Client: The target is a hemerythrin-like domain-containing protein.

Target sequence: MSTKQAFQWSDRFVLGHSAIDDTHREFVDCVDALLQATDAELPAALERFIAHAQDHFNQENAWLGAEDFPGGGECHIDEHGKVMSSALDVQRMLAEGQTEIVREFTQALVDWFPGHADYMDSALATWLVKQAHNGRPLVFRRKEKSAQ

Starting minibinder: MSEEDLTEEEKEERRKKVLKKLEVDKEKRISNAAKFAIKEFGPYFIDKKKAKKFVEYLKSNAIKQDGNRLSFYDENGNLLIHMLDVLERILQ

Predicted structure:
């Protein structure tokens, strides 16, 4: 017996910048919609994902391309480009009747996203929060370790 | 020529090419995050001994989310950083 895989938002994905976190919640929702979609629903679910990903990656790429972004933005942008290129190819293949490639692409997104967010988007979120604090370095305050 | 005219071998090659674009190179991601961390946190790590103490302080004060992530909060309760693994790697 098998059950459908789910890809659900949880606090593990929170990066600490509201615009990124909201966008990433929508990303997870779009990928889960692809996982849950029937074959008849795949064209609409894939179109929704592509529209989301275009807006999502365009916004992040604009931040990553800023002259004062500390470093690593080009690799981050490259991962976005590869996802978009693959999504558009998969959309054409779906239009030609290939539903299985959409299922495999969706699983690849599930495998790809957590590490992308943890290693790349976390850096972006960290930088954006610093920009909101007038460019000061991030400094943690000690939380009380009163042991309750 | 439509995709319906492709042989099974040609269809498989297209599939592999498409999926390969999403293959993950974890060391490349870590190297990329290190470039960021060196520039962003470099002033805190001029003295490697101080940097190691700072990392140990973060570990002692971390609040884990979903079991595997170390999370740090600012004075307003906003989540600040998940990059402890990267910071530890650049300090070695």

Consultant: Every structure and outcome here reflects a computed view of the interface, not a laboratory measurement.

Client: The first round changes binder lysine 28 to valine, lysine 39 to tyrosine, tyrosine 44 to aspartate and valine 86 to arginine. Is predicted binding diminished?

Consultant: Yes, diminished, so the starting design stays. Binder Tyr39 adds contacts with target Trp127 and Lys130, but Val28 cannot keep the salt bridge to target Asp78, and Arg86 loses valine's packing against target Tyr119. The binder shifts, and those losses may outweigh the gain.

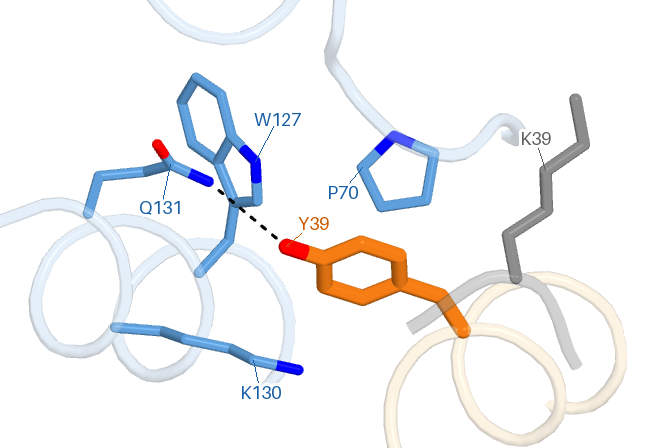
Lysine 39 to tyrosine, with the old side chain gray, the new one orange, and target Pro70, Trp127 and Lys130 blue. Each close-up shows one of several predicted models, with close polar atoms joined by dashes; some don't hold up in repeat predictions, and the text doesn't count them.

Client: Do glutamate 3 to aspartate and lysine 21 to arginine weaken or strengthen modelled binding?

Consultant: They strengthen it, making this the best design so far. Binder Asp3 adds a hydrogen bond to target Gln98. Arg21 keeps the salt bridge to target Asp89 and moves its hydrogen bond from target Ser85 to Ser86. Arginine's broad charged tip may suit this polar patch, though either substitution could be responsible.

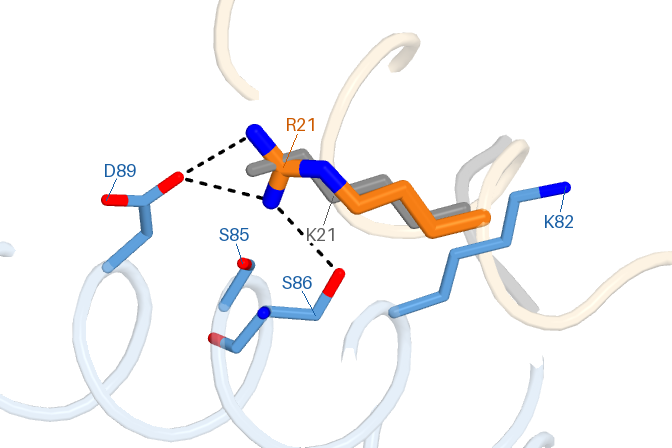
Lysine 21 to arginine, with target Lys82, Ser85, Ser86 and Asp89.

Client: With aspartate 3 to arginine, arginine 14 to valine, tyrosine 73 to threonine and asparagine 78 to histidine, is the binder predicted to be stronger or weaker?

Consultant: Neither, about on par, so none is kept. Binder Arg3 lets go of target Glu96 and Gln98, while Val14 gives up a salt bridge to Glu96 but rests against target Asp89 and Met93. The other two make no lasting contact. New packing along the binder's first helix may compensate as the pose moves.

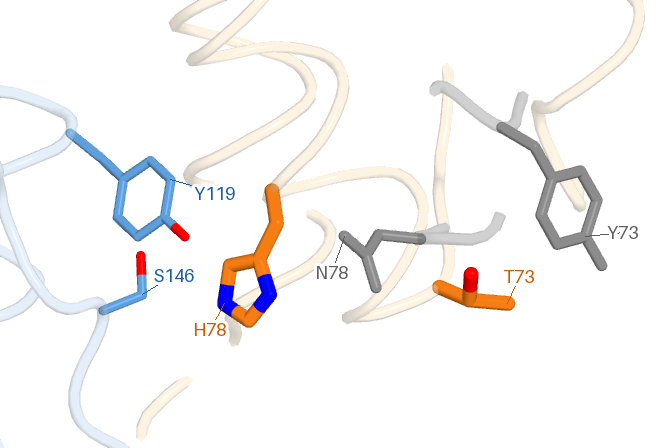
Asparagine 78 to histidine and tyrosine 73 to threonine, with target Tyr119 and Ser146 and the old binder overlaid on the new pose.

Client: Do phenylalanine 36 to asparagine, glutamine 65 to lysine, arginine 69 to lysine and glycine 77 to glutamate strengthen binding?

Consultant: No, predicted binding gets weaker, and they are dropped. Binder Phe36 covers target Phe69, Pro70, Ala123, Thr126 and Trp127, a largely nonpolar patch where the small, polar asparagine reaches only Ala123. Binder Lys69 loses the salt bridge to target Asp118, and both new lysines forfeit hydrogen bonds to the target's backbone. Any of these losses could matter.

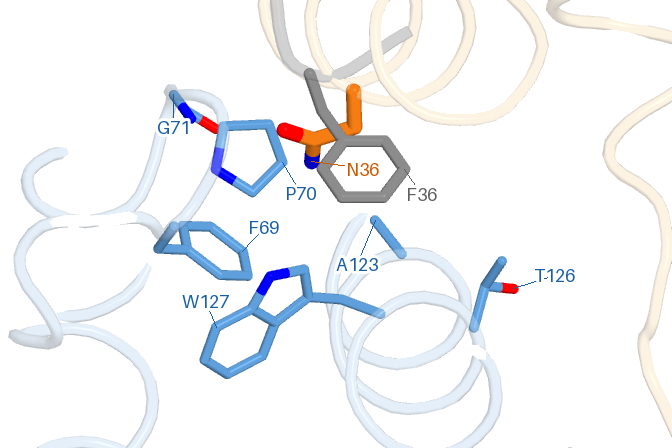
Phenylalanine 36 to asparagine, with target Phe69, Pro70, Ala123 and Trp127.

Client: Rate arginine 15 to tyrosine, arginine 21 to tyrosine and isoleucine 30 to arginine: helps, hurts or neutral?

Consultant: The set hurts predicted binding badly and is discarded. The binder's original arginines pair with target Glu104 and Asp89, and its Ile30 lies against target Tyr119. Removing two salt bridges is a plausible cause, but the variant cannot be placed reliably, so its contacts are unknown.

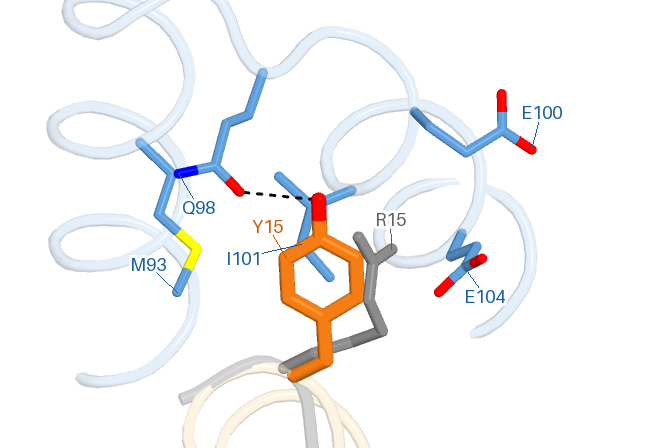
Arginine 15 to tyrosine, with target Ile101 and Glu104.

Client: Is expected binding diminished by aspartate 3 to glutamate, leucine 19 to histidine, tyrosine 44 to phenylalanine and glycine 77 to proline?

Consultant: Yes, greatly, so none carries forward. No dependable bound arrangement emerges. Binder Leu19 normally sits against target Ile101 and Glu104, where the more polar histidine may fit poorly. Proline could also distort the binder's third strand, although positions 44 and 77 have no regular target contact beforehand.

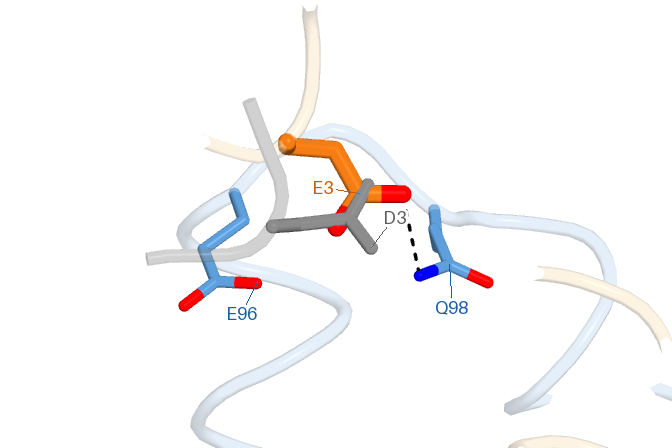
Aspartate 3 to glutamate, with target Glu96 and Gln98.

Client: Do aspartate 3 to phenylalanine and glutamate 75 to lysine weaken or strengthen binding?

Consultant: Neither; the prediction is steady, and the pair is set aside. Binder Phe3 removes a negative charge beside target Glu96 but sacrifices the hydrogen bond to target Gln98, perhaps an even trade. Position 75 merely goes from grazing target Arg141 to grazing Arg142.

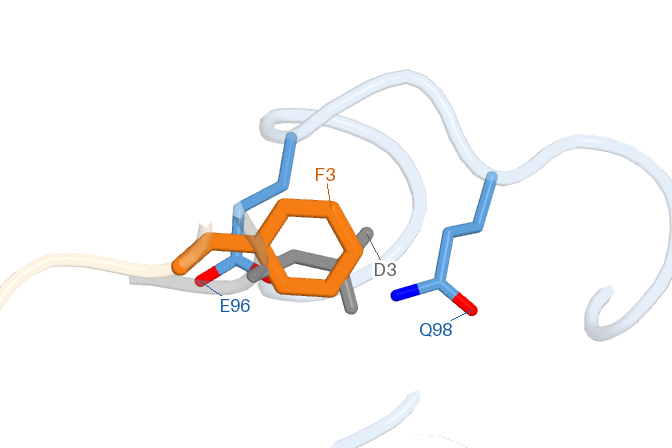
Aspartate 3 to phenylalanine, with target Glu96 and Gln98.

Client: Do arginine 14 to phenylalanine, lysine 35 to glutamate and leucine 80 to arginine give a stronger or weaker binder?

Consultant: Neither; it is modelled about level with the best design so far, which stays. Binder Phe14 exchanges the salt bridge to target Glu96 for packing against Asp89, and Glu35 meets target Gly71. Arg80 leaves target Val139 to hydrogen bond with the backbone of target Leu15. The pose shifts, with gains and losses apparently balanced.

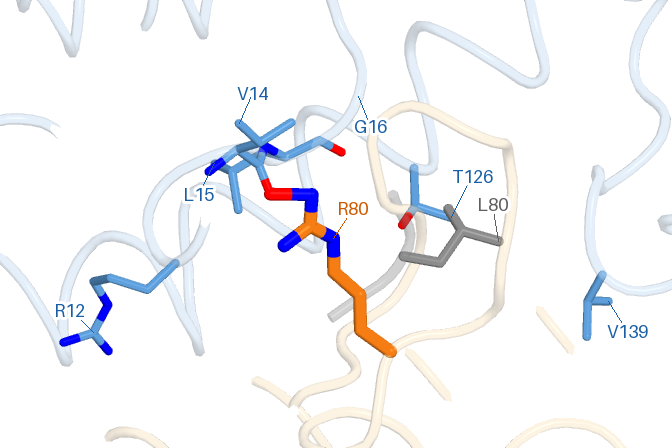
Leucine 80 to arginine, with target Leu15 and Val139.

Client: Do valine 18 to aspartate, tyrosine 44 to glutamine, aspartate 74 to histidine and glutamate 75 to lysine strengthen binding?

Consultant: No, computed binding gets far weaker, and all are dropped. Binder Val18 nestles against target Asp89, Val90 and Ile101, while the other three positions have little or no contact. Aspartate there would put a negative charge beside another and among nonpolar groups. That is a likely cause, but the variant has no trustworthy pose to confirm it.

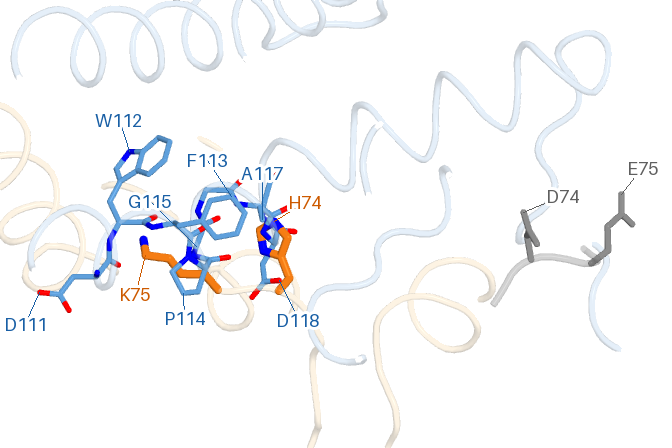
Aspartate 74 to histidine and glutamate 75 to lysine, overlaid on the earlier pose, with target Asp111 through Tyr119.

Client: Does combining glutamate 4 to lysine, asparagine 32 to alanine, alanine 33 to leucine and leucine 80 to alanine help, hurt or make no difference?

Consultant: It helps predicted binding, and all four enter the best design so far. Binder Leu33 packs against target Tyr119, which alanine only brushes. Ala32 stays against target Gly72 and Cys75 but loses a hydrogen bond and its contact with target Met120. Ala80 releases target Val139, and Lys4 has no stable partner. Better nonpolar coverage of the tyrosine ring may explain the gain, though this round doesn't isolate it.

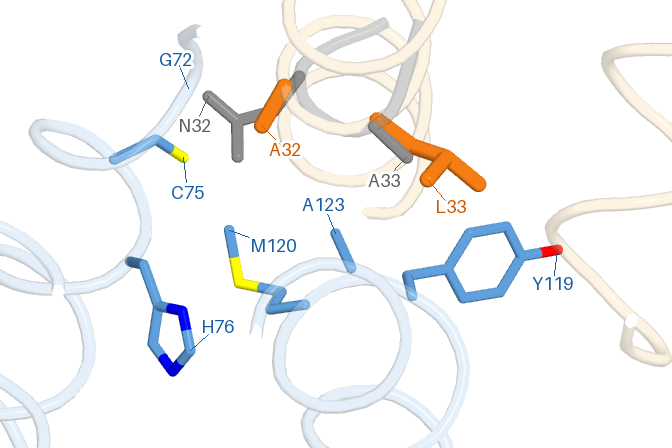
Asparagine 32 to alanine and alanine 33 to leucine, with target Gly72, Cys75 and Tyr119.

Client: Is binding diminished with aspartate 3 to phenylalanine, tyrosine 73 to isoleucine and glutamate 75 to lysine?

Consultant: No; it is predicted to be greatly enhanced, giving a new best design so far. Binder Phe3 touches target Glu96 without aspartate's like charge, while positions 73 and 75 have no persistent contact before or after. As the binder resettles, its Arg69 gains hydrogen bonds to the backbone of target Arg12 and Val14, and its Asn78 meets target Val129. Two of these substitutions are neutral together in round seven, so Ile73 or the changed background may matter. Direct contacts don't explain so large a gain.

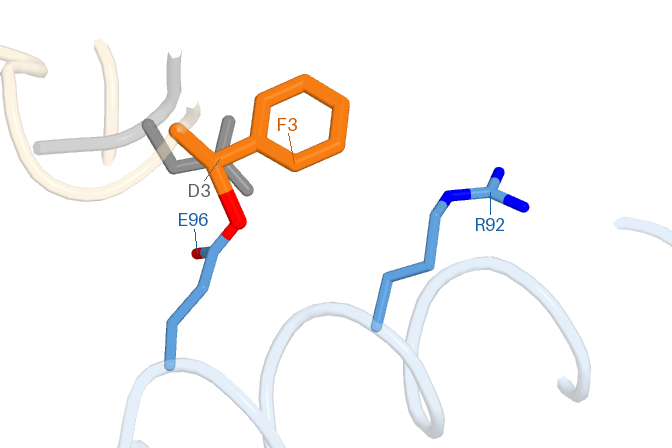
Aspartate 3 to phenylalanine, with target Arg92 and Glu96.

Client: Do leucine 19 to arginine, arginine 21 to tyrosine, alanine 32 to phenylalanine and arginine 69 to glycine weaken or strengthen modelled binding?

Consultant: They weaken it sharply and are not kept. Binder Arg19 gains a salt bridge to target Glu104, but binder Arg15 loses its own. Tyr21 offers target Asp89 a hydrogen bond in place of a charge pair, and Gly69 abandons target Arg12, Val14 and Asp118. Phe32 reaches target Met120 and Ala123 in a shifted pose, seemingly too little to compensate.

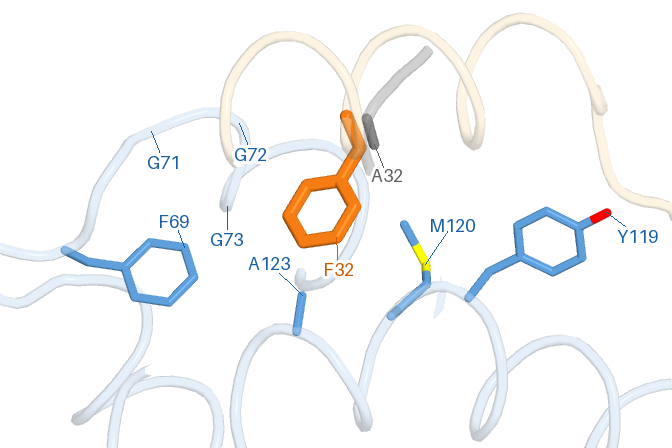
Alanine 32 to phenylalanine, with target Gly72, Met120 and Ala123.

Client: Is the binder stronger or weaker with phenylalanine 3 to glutamate, arginine 14 to lysine, arginine 15 to asparagine and arginine 69 to tryptophan?

Consultant: Much weaker in the prediction, so the best design so far stands. Binder positions 14, 15 and 69 lose their salt bridges to target Glu96, Glu104 and Asp118, respectively, and Trp69 only leans on target Ser122. Binder Glu3 also returns a negative charge beside Glu96. Together, these probably spoil the match to the target's acidic residues.

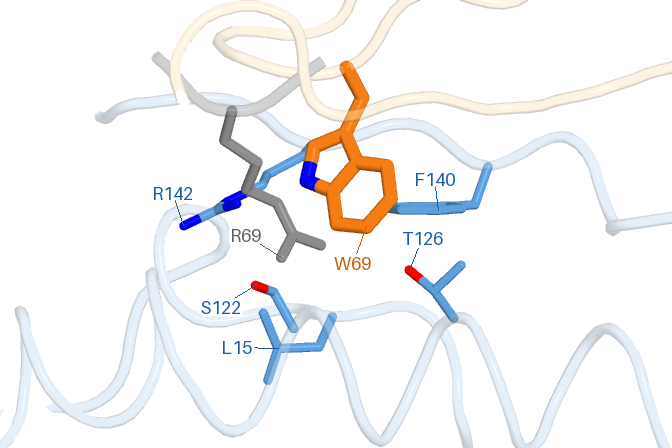
Arginine 69 to tryptophan, with target Leu15, Ser122 and Thr126 and the old binder overlaid on the new pose.

Client: Do arginine 15 to lysine, glutamate 40 to histidine and valine 55 to isoleucine strengthen binding?

Consultant: No, expected binding stays about the same, and they are left out. Binder Lys15 trades the salt bridge with target Glu104 for a hydrogen bond to Gln98. His40 loses the salt bridge to target Lys130 but adds packing against target Thr126 and Trp127, which may compensate. Position 55 remains off the interface.

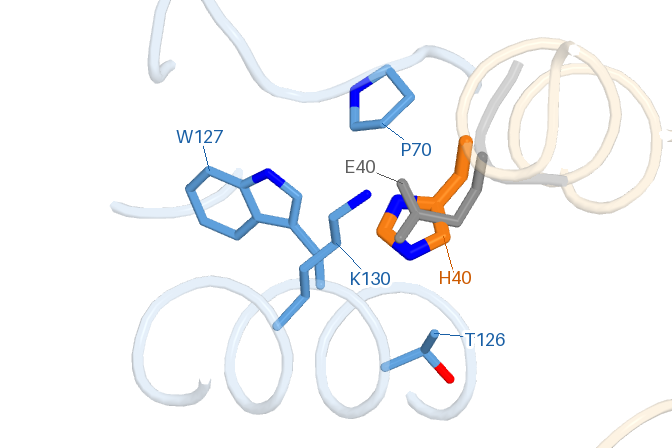
Glutamate 40 to histidine, with target Pro70, Thr126, Trp127 and Lys130.

Client: Rate isoleucine 30 to phenylalanine, glutamate 40 to histidine, phenylalanine 41 to glutamine and lysine 75 to tryptophan: helps, hurts or neutral?

Consultant: The set hurts computed binding severely and is dropped. Binder Phe30 presses on target Tyr119, which isoleucine only skims, but the pose moves and binder Arg29 loses its hold on target Trp112, Tyr119 and Met120. Position 40 parts from target Pro70 and Lys130, and neither Gln41 nor Trp75 finds a partner. Since His40 is tolerated in the previous round, extra bulk at 30 or lost nonpolar character at 41 seems more suspect.

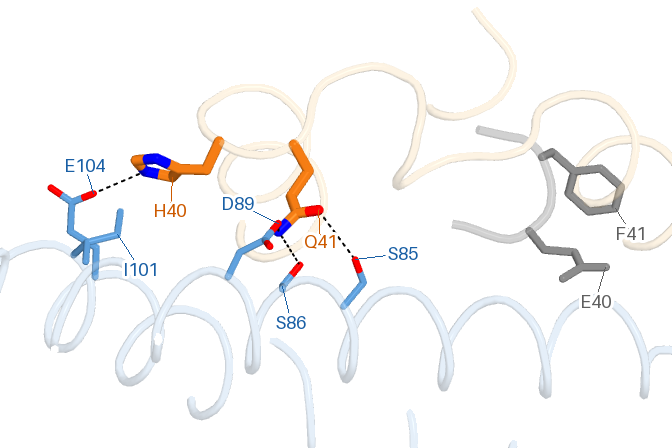
Glutamate 40 to histidine and phenylalanine 41 to glutamine, with target Ser86, Asp89 and Ile101 and the old binder overlaid on the new pose.

Client: Is predicted binding diminished by arginine 14 to tyrosine and leucine 84 to isoleucine?

Consultant: No, it is about unchanged, and neither is adopted. Binder Tyr14 stays against target Met93 and replaces the salt bridge to target Glu96 with a hydrogen bond to Asp89, apparently a fair exchange. Position 84 has no sustained contact either way.

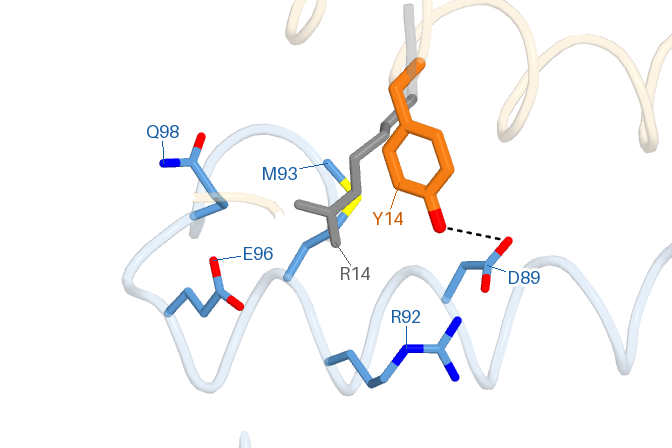
Arginine 14 to tyrosine, with target Asp89, Met93 and Glu96.

Client: Which design is best overall?

Consultant: The one from round eleven, predicted to bind far better than the start, with a confidently modelled interface. It carries Phe3, Lys4, Arg21, Ala32, Leu33, Ile73, Lys75 and Ala80.

Final sequence: MSFKDLTEEEKEERRKKVLKRLEVDKEKRISALAKFAIKEFGPYFIDKKKAKKFVEYLKSNAIKQDGNRLSFIDKNGNLAIHMLDVLERILQ

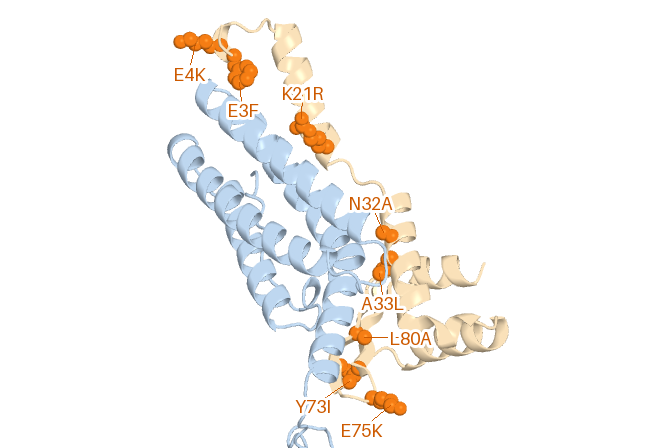
The final complex, with the target pale blue, the binder pale orange and side chains that differ from the start as orange spheres.

Client: What does this target want from a binder?

Consultant: The predictions favor nonpolar packing flanked by arginines, though grouped substitutions leave individual roles inferred. On the binder's first helix, Val18, Leu19 and Leu22 cover the surface around target Val90, Ile101 and Phe105. On the second, Leu33 meets target Tyr119, and aromatic Phe36 spans target Phe69, Pro70 and Trp127. Binder arginines 15, 21, 29 and 69 pair with target Glu104, Asp89, Glu79 and Asp118, respectively, and the last two also hydrogen bond to the target's backbone.

Binder position 14 is more forgiving, accepting valine or aromatic side chains that still reach target Met93. Alanine suffices at 32, and an uncharged residue at 3 may suit the neighboring target Glu96. The predictions argue against polar or charged replacements at binder positions 18, 19 and 36, tyrosine at 21, larger side chains at 30, and giving up Arg69, even for lysine.